Interviewer: The target is a bacterial DUF4406 domain-containing protein: MTVYIAGPMSDLPDSNYPAFNAVAKKLRAQGIDVRNPAENDAGSTGGTWEHYMRLGLRQLLECDEIMLLPGWRNSRGARIEHHIACELRMTVTEWSA

The starting design is a 63-residue minibinder: QKLRLSKEEREELLTLLDQFLEFIREAEEANDRDEEEIRALDPVVLRPFLRSFLKKFDEKKKQ

Folding the sequences together gives this model.
Amino acid sequence: MTVYIAGPMSDLPDSNYPAFNAVAKKLRAQGIDVRNPAENDAGSTGGTWEHYMRLGLRQLLECDEIMLLPGWRNSRGARIEHHIACELRMTVTEWSA
Amino acid sequence: QKLRLSKEEREELLTLLDQFLEFIREAEEANDRDEEEIRALDPVVLRPFLRSFLKKFDEKKKQ
């Protein structure tokens, strides 16, 4: 079971990385394999929104489940990822803290 | 149940998704409409690409 985390980033404090990383930590503590797009920023400089979307989409296609963080409906990237996940019949879960 | 894509099928889909991303970026740069109107078209543009790809996948599955 591999889970992709999707949610809002650019419009929130610290690009919402703490929320992504906290969920990734909790899921990994349960033995779940996680693809966390907040970790894609390491070593990356000057990337466009499309650049990070491409990285995330490659990761999404490796996963069995999409985990949607609060506020995902207001995120263009998360909405696109959700649409793709649905068409591929991935498990769709909304995170509730 | 999740559709199982081969490595080759995933790369083909990623190529189509790259074309989709480029299309919406170009539409935003060329368009005088507000961003909300353009972004509302994302599912309208994306769905045909995905359905075309998945139709080919389903046809292979029946062989």
């Amino acid at each position: 079971m591999t889970v992709y985390i999707a949610g809002p980033m650019s419009d929130l404090p610290d690009s919402n990385y703490p929320a992504f990383n906290a969920v990734a930590k909790k899921l990994r503590a349960q033995g779940i394999d996680v693809r966390n797009p907040a970790e894609n920023d390491a070593g990356s400089t000057g990337g466009t929104w499309e650049h990070y979307m491409r990285l995330g989409l490659r990761q999404l296609l490796e996963c069995d489940e999409i985990m949607l963080l609060p506020g995902w409906r207001n995120s263009r990237g998360a909405r696109i990822e959700h649409h793709i996940a649905c068409e591929l019949r991935m498990t769709v879960t909304e995170w509730s803290a | 149940q999740k559709l199982r894509l081969s490595k080759e099928e995933r790369e083909e889909l990623l190529t189509l998704l790259d074309q989709f991303l480029e299309f919406i970026r170009e539409a935003e740069e060329a368009n005088d409409r507000d961003e909300e109107e353009i972004r509302a078209l994302d599912p309208v543009v994306l769905r045909p690409f995905l359905r075309s790809f998945l139709k080919k996948f389903d046809e292979k599955k029946k062989q």

How does it sit?

Designer: Two helices lie against a mostly helical surface. Binder L13, L14, L17, F20, L46 and L50 cover a hydrophobic patch formed by target L57, L61, I80, I84 and L88. Binder E11, D18, E28 and D42 pair with target arginines, and the opening loop hydrogen bonds to the target's backbone. All structures and binding outcomes here are computed, not measured.

Interviewer: What happens with binder replacements L14->I, R39->H and R47->Q?

Designer: L14 rests on target L57, R58 and L61, while both arginines only graze the surface. The mutant is computed to be strongly unfavorable, so the start remains the parent, our best design so far. I14 keeps its partners, H39 has none, and Q47 meets target H83. Elsewhere, contacts with target I80 and W49 vanish, suggesting that the first helix shifts.

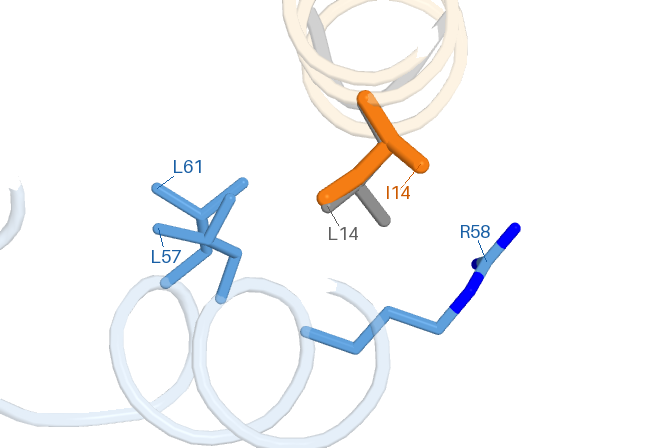
L14->I beside target L57, R58 and L61, with the old side chain gray, the new orange and target residues blue. Here and below, any dashes link polar atoms that lie close in one sampled model; a bond that most other predictions lack is treated as absent in the text.

Interviewer: And L21->I with E22->K?

Designer: L21 lies against target W49 and M53, and E22 brushes target R54. The pair is computed to be unfavorable. K22 adds no contact, and I21 touches target E50 instead, probably sacrificing useful hydrophobic packing.

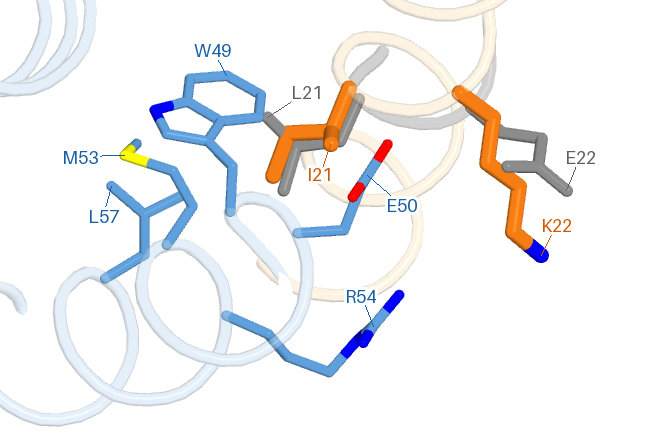
L21->I and E22->K near target W49, E50, M53 and R54.

Interviewer: What about I38->V and L50->M?

Designer: I38 has no lasting contact, and L50 touches target I84 and E87. This mutant is computed to be favorable and becomes the parent. V38 stays clear, while M50 keeps both partners and adds target L88. Methionine's longer, flexible chain plausibly fits better, though its effect is not isolated.

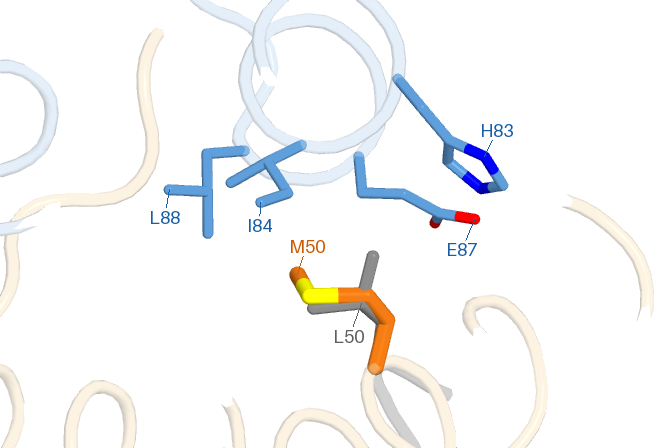
L50->M among target H83, I84, E87 and L88.

Interviewer: How do F20->L and E28->Q fare?

Designer: F20 covers target I80, and E28 forms a salt bridge with target R76. Replacing both is computed to be very unfavorable. L20 loses its contact, and Q28 offers a hydrogen bond without the charge pairing. Either loss could matter.

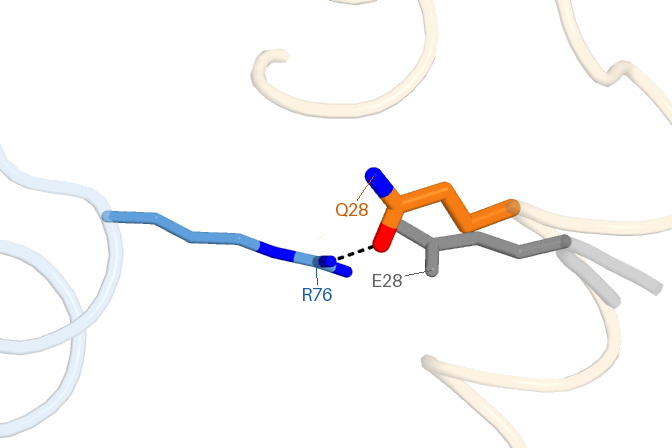
E28->Q beside target R76.

Interviewer: What of L21->A, E28->A and L46->Q?

Designer: In this parent, L21 touches target W49, M53 and L57, E28 pairs with target R76, and L46 meets target H83 and I84. The combination is computed to be highly unfavorable. It cannot be placed reliably, perhaps because both helices lose hydrophobic anchors and a charge pair disappears too.

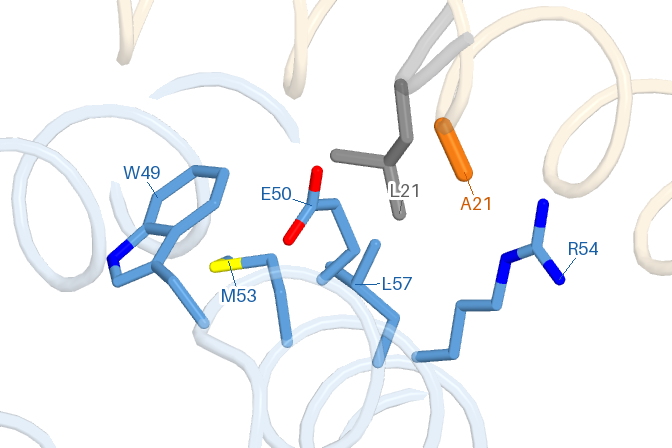
L21->A with target W49, M53 and L57.

Interviewer: And K2->L with R25->K?

Designer: K2 pairs with target D64 and hydrogen bonds to the backbone of target C63 and R89, while R25 touches target E50. The change is computed to be about neutral, so the parent stays. L2 rests on target D64 and M90, and K25 keeps its partner. Binder R4 takes over the salt bridge, which may compensate.

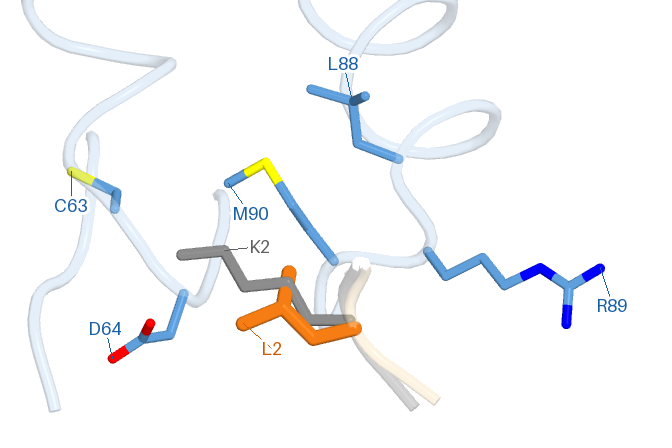
K2->L near target C63, D64, R89 and M90.

Interviewer: What do E11->W, P43->Y and R47->S do?

Designer: E11 pairs with target R58, and the other two skim target H83. Together they are computed to be unfavorable. Y43 leans on that histidine and S47 hydrogen bonds to it, but W11 finds no stable partner. The lost salt bridge may outweigh those gains.

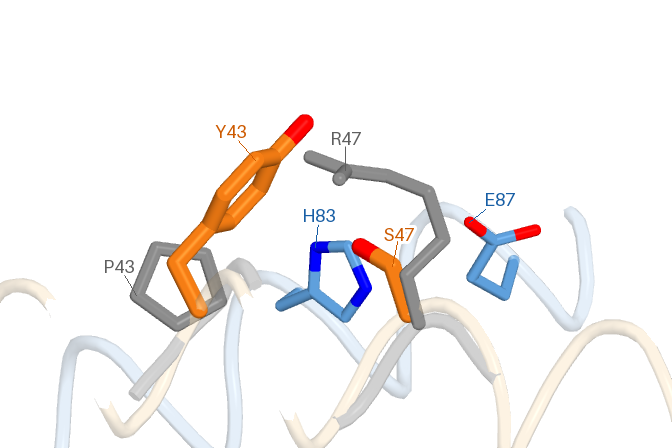
P43->Y and R47->S beside target H83 and E87.

Interviewer: How about L17->I, F20->W and M50->F?

Designer: L17 touches target L57 and I84, F20 target I80, and M50 target I84, E87 and L88. This set is computed to be strongly unfavorable. The new residues lose target I84, I80 and L88, respectively. All remain hydrophobic, so shape appears to matter on this patch.

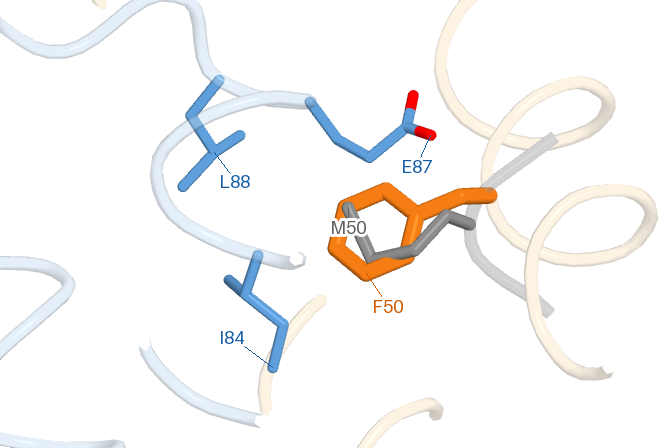
M50->F beside target I84, E87 and L88.

Interviewer: And E11->D with L54->E?

Designer: E11 has its salt bridge to target R58, and L54 lies against target E87. The result is computed to be unfavorable. D11 keeps the charge but loses the bridge, presumably being too short. E54 puts a negative charge near target E87, where repulsion is likely.

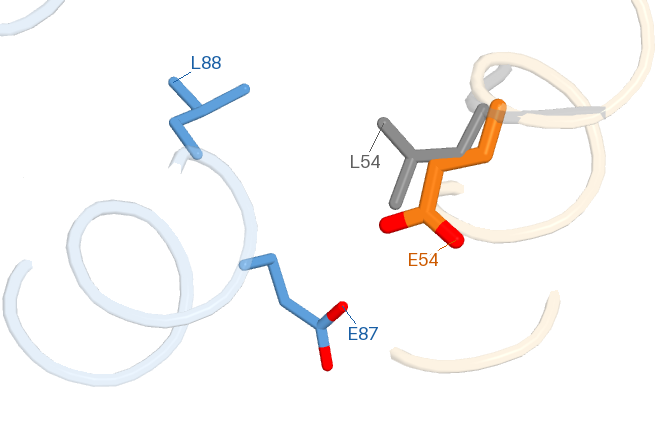
L54->E near target E87 and L88.

Interviewer: What happens with D34->S and R39->M?

Designer: D34 sits in a loop without a steady partner, and R39 presses against target R76, positive beside positive. These replacements are computed to be favorable, and both enter the parent. S34 remains unengaged, while M39 settles on target N74, R76 and R79. Binder V38 also gains target R76, and binder D42 gains target I80. Exchanging repulsion for packing is the likely benefit.

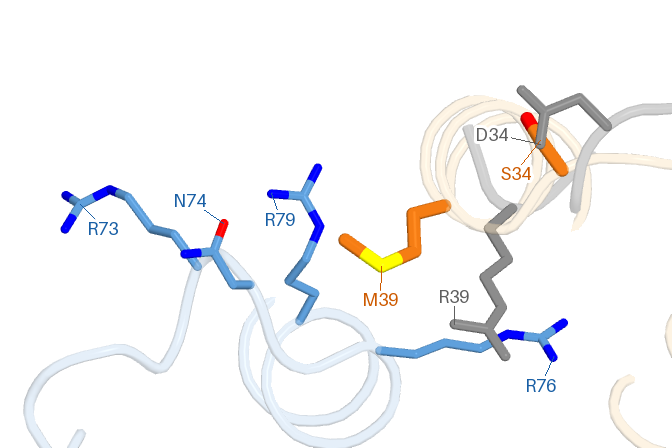
R39->M and D34->S with target R73, N74, R76 and R79.

Interviewer: What about L3->P, L5->A and L17->E?

Designer: L3 contacts target L88 through packing and a backbone hydrogen bond, L5 grazes that residue, and L17 covers target L57 and I84. The mutant is computed to be severely unfavorable, with no dependable placement. Burying glutamate's charge is probably costly, and proline may disrupt the loop's backbone pairing.

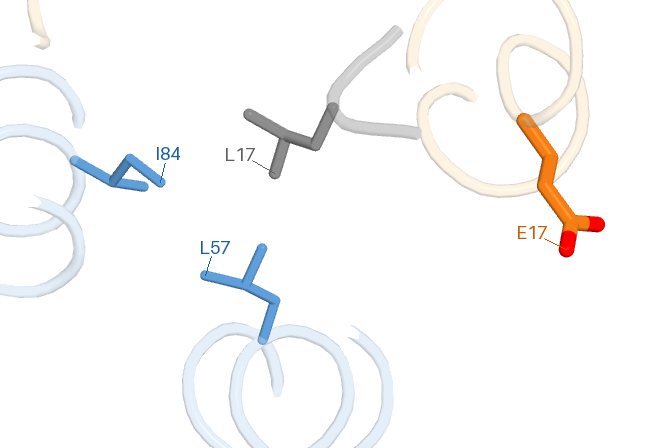
L17->E laid onto the parent's pose, beside target L57 and I84.

Interviewer: And R10->V with V38->T?

Designer: R10 rests on target L61, and V38 on target R76. This pair is computed to be very unfavorable. V10 hardly reaches its partner, T38 has none, and binder K2 and D42 lose their salt bridges. The effects seem to spread beyond the replaced positions.

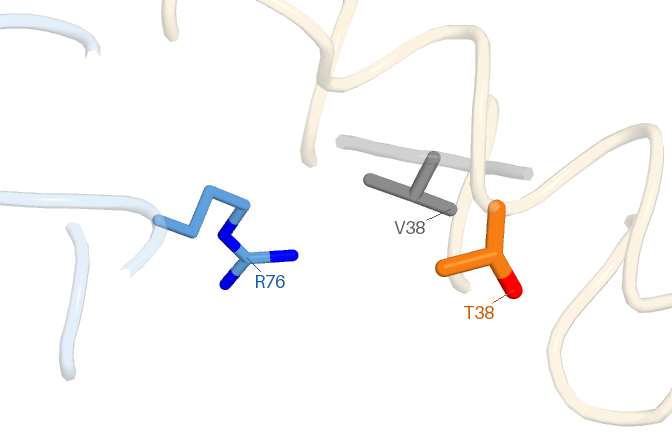
V38->T beside target R76.

Interviewer: How do Q1->S, P43->D and R51->A fare?

Designer: Q1 brushes target R89, P43 brushes target H83, and R51 makes no lasting contact. The trio is computed to be favorable and is carried forward. S1 and A51 add no contacts, but D43 both lies against and hydrogen bonds to target H83, making it the likeliest contributor.

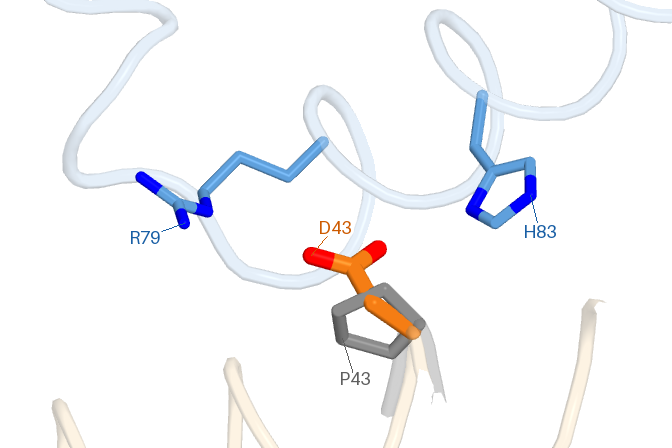
P43->D near target R79 and H83.

Interviewer: What of S1->G, K2->F and D42->E?

Designer: S1 skims target R89, K2 holds target C63, D64, R89 and M90, and D42 lies against target R76 and I80, pairing with the arginine. The mutant is computed to be strongly unfavorable. G1 changes little, F2 keeps only packing, and E42 keeps only its salt bridge. Binder D43 also loses its hydrogen bond. Since leucine is tolerated at position 2 in an earlier mutant, losing lysine alone is a doubtful explanation, and the longer acid may fit poorly.

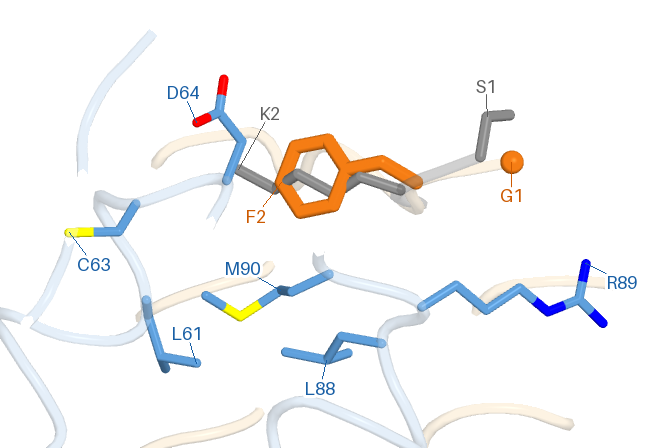
K2->F and S1->G near target C63, D64, R89 and M90.

Interviewer: And L3->I, D43->M and R47->K?

Designer: L3 lies along target L88 and R89, D43 bonds to target H83, and R47 grazes that histidine. The outcome is computed to be essentially unchanged, and the parent is retained. I3 preserves the packing and backbone bond, M43 covers target I80 and H83, and K47 also meets the histidine. Added packing may offset the missing hydrogen bond.

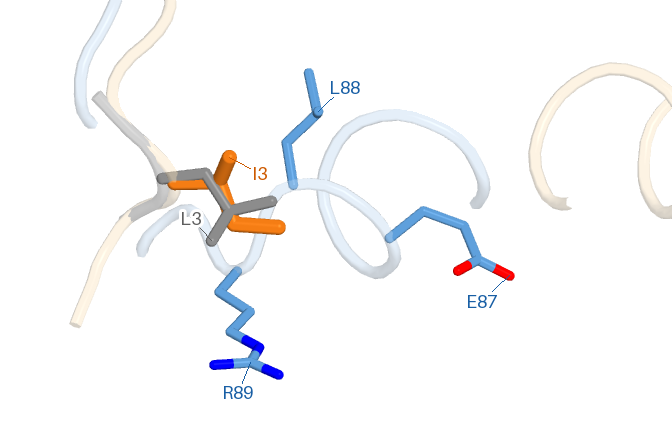
L3->I beside target E87, L88 and R89.

Interviewer: What do R10->Q, E11->R and F20->V do?

Designer: The original residues engage target L61, R58 and I80, respectively. Changing them is computed to be highly unfavorable. Q10 makes only a glancing contact, and R11 and V20 have no steady partners. Reversing the charge removes a salt bridge, and valine is probably too small to stand in for phenylalanine.

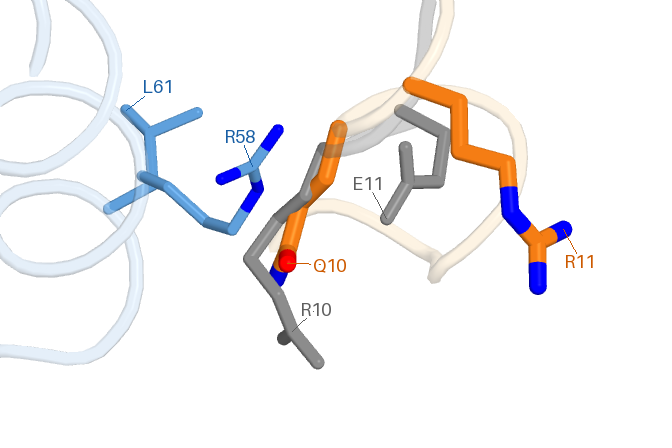
R10->Q and E11->R near target R58 and L61.

Interviewer: How about D18->E, M39->D and L46->S?

Designer: D18 pairs with target R54, M39 spans target N74, S75, R76 and R79, and L46 covers target H83 and I84. This combination is computed to be very unfavorable. E18 keeps the bridge, but D39 and S46 disengage, and binder D43 loses target H83. Lost packing along the second helix is the likely cause, and nearby target arginines do not guarantee an acid a partner.

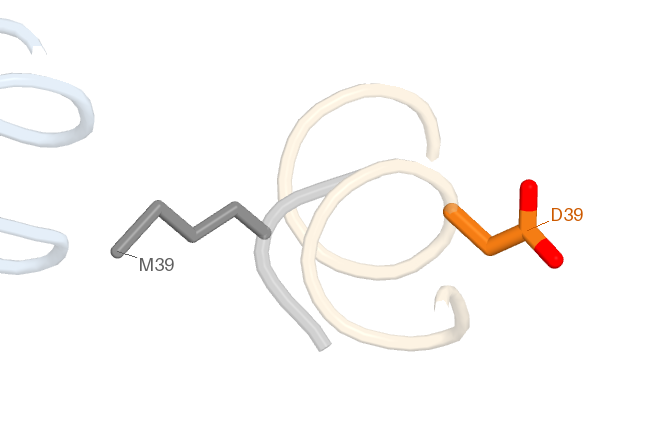
M39->D, with the parent laid onto the mutant's pose.

Interviewer: Which design is best overall?

Designer: The one carrying Q1->S, D34->S, I38->V, R39->M, P43->D, L50->M and R51->A. It is computed to be far more favorable than the start, with a confidently predicted interface.

Its sequence is: SKLRLSKEEREELLTLLDQFLEFIREAEEANDRSEEEVMALDDVVLRPFMASFLKKFDEKKKQ

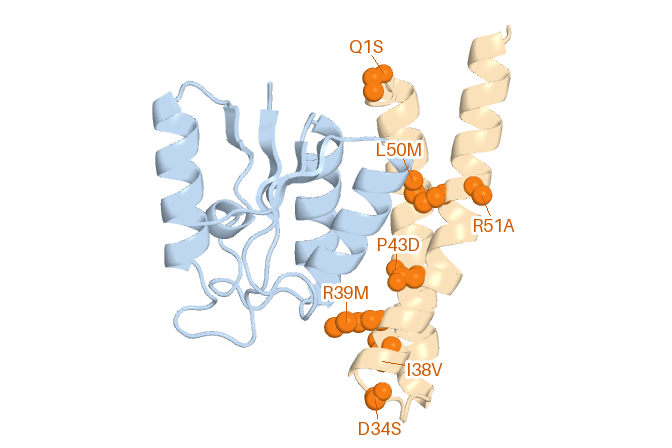
The final complex, with the target pale blue, the binder pale orange and side chains that differ from the start as orange spheres.

Interviewer: What does this target want from a binder?

Designer: The predictions favor a closely fitted hydrophobic face: binder leucines at 14, 17, 21 and 46, F20 against target I80, and M50 reaching target L88. Around it, they favor binder E11, D18, E28 and D42 facing target R58, R54 and R76. They also favor a long side chain at binder 10, uncharged methionine at 39, and an opening loop that keeps its backbone bond to target L88. Binder 43 seems able to engage target H83 with either aspartate or methionine.

The predictions discourage polar residues on the hydrophobic face, isoleucine in place of its leucines, replacing F20, changing the length of E11 or D42, and like charges near target R58, R76 or E87. Every mutant combines replacements, so these preferences for individual positions remain inferences.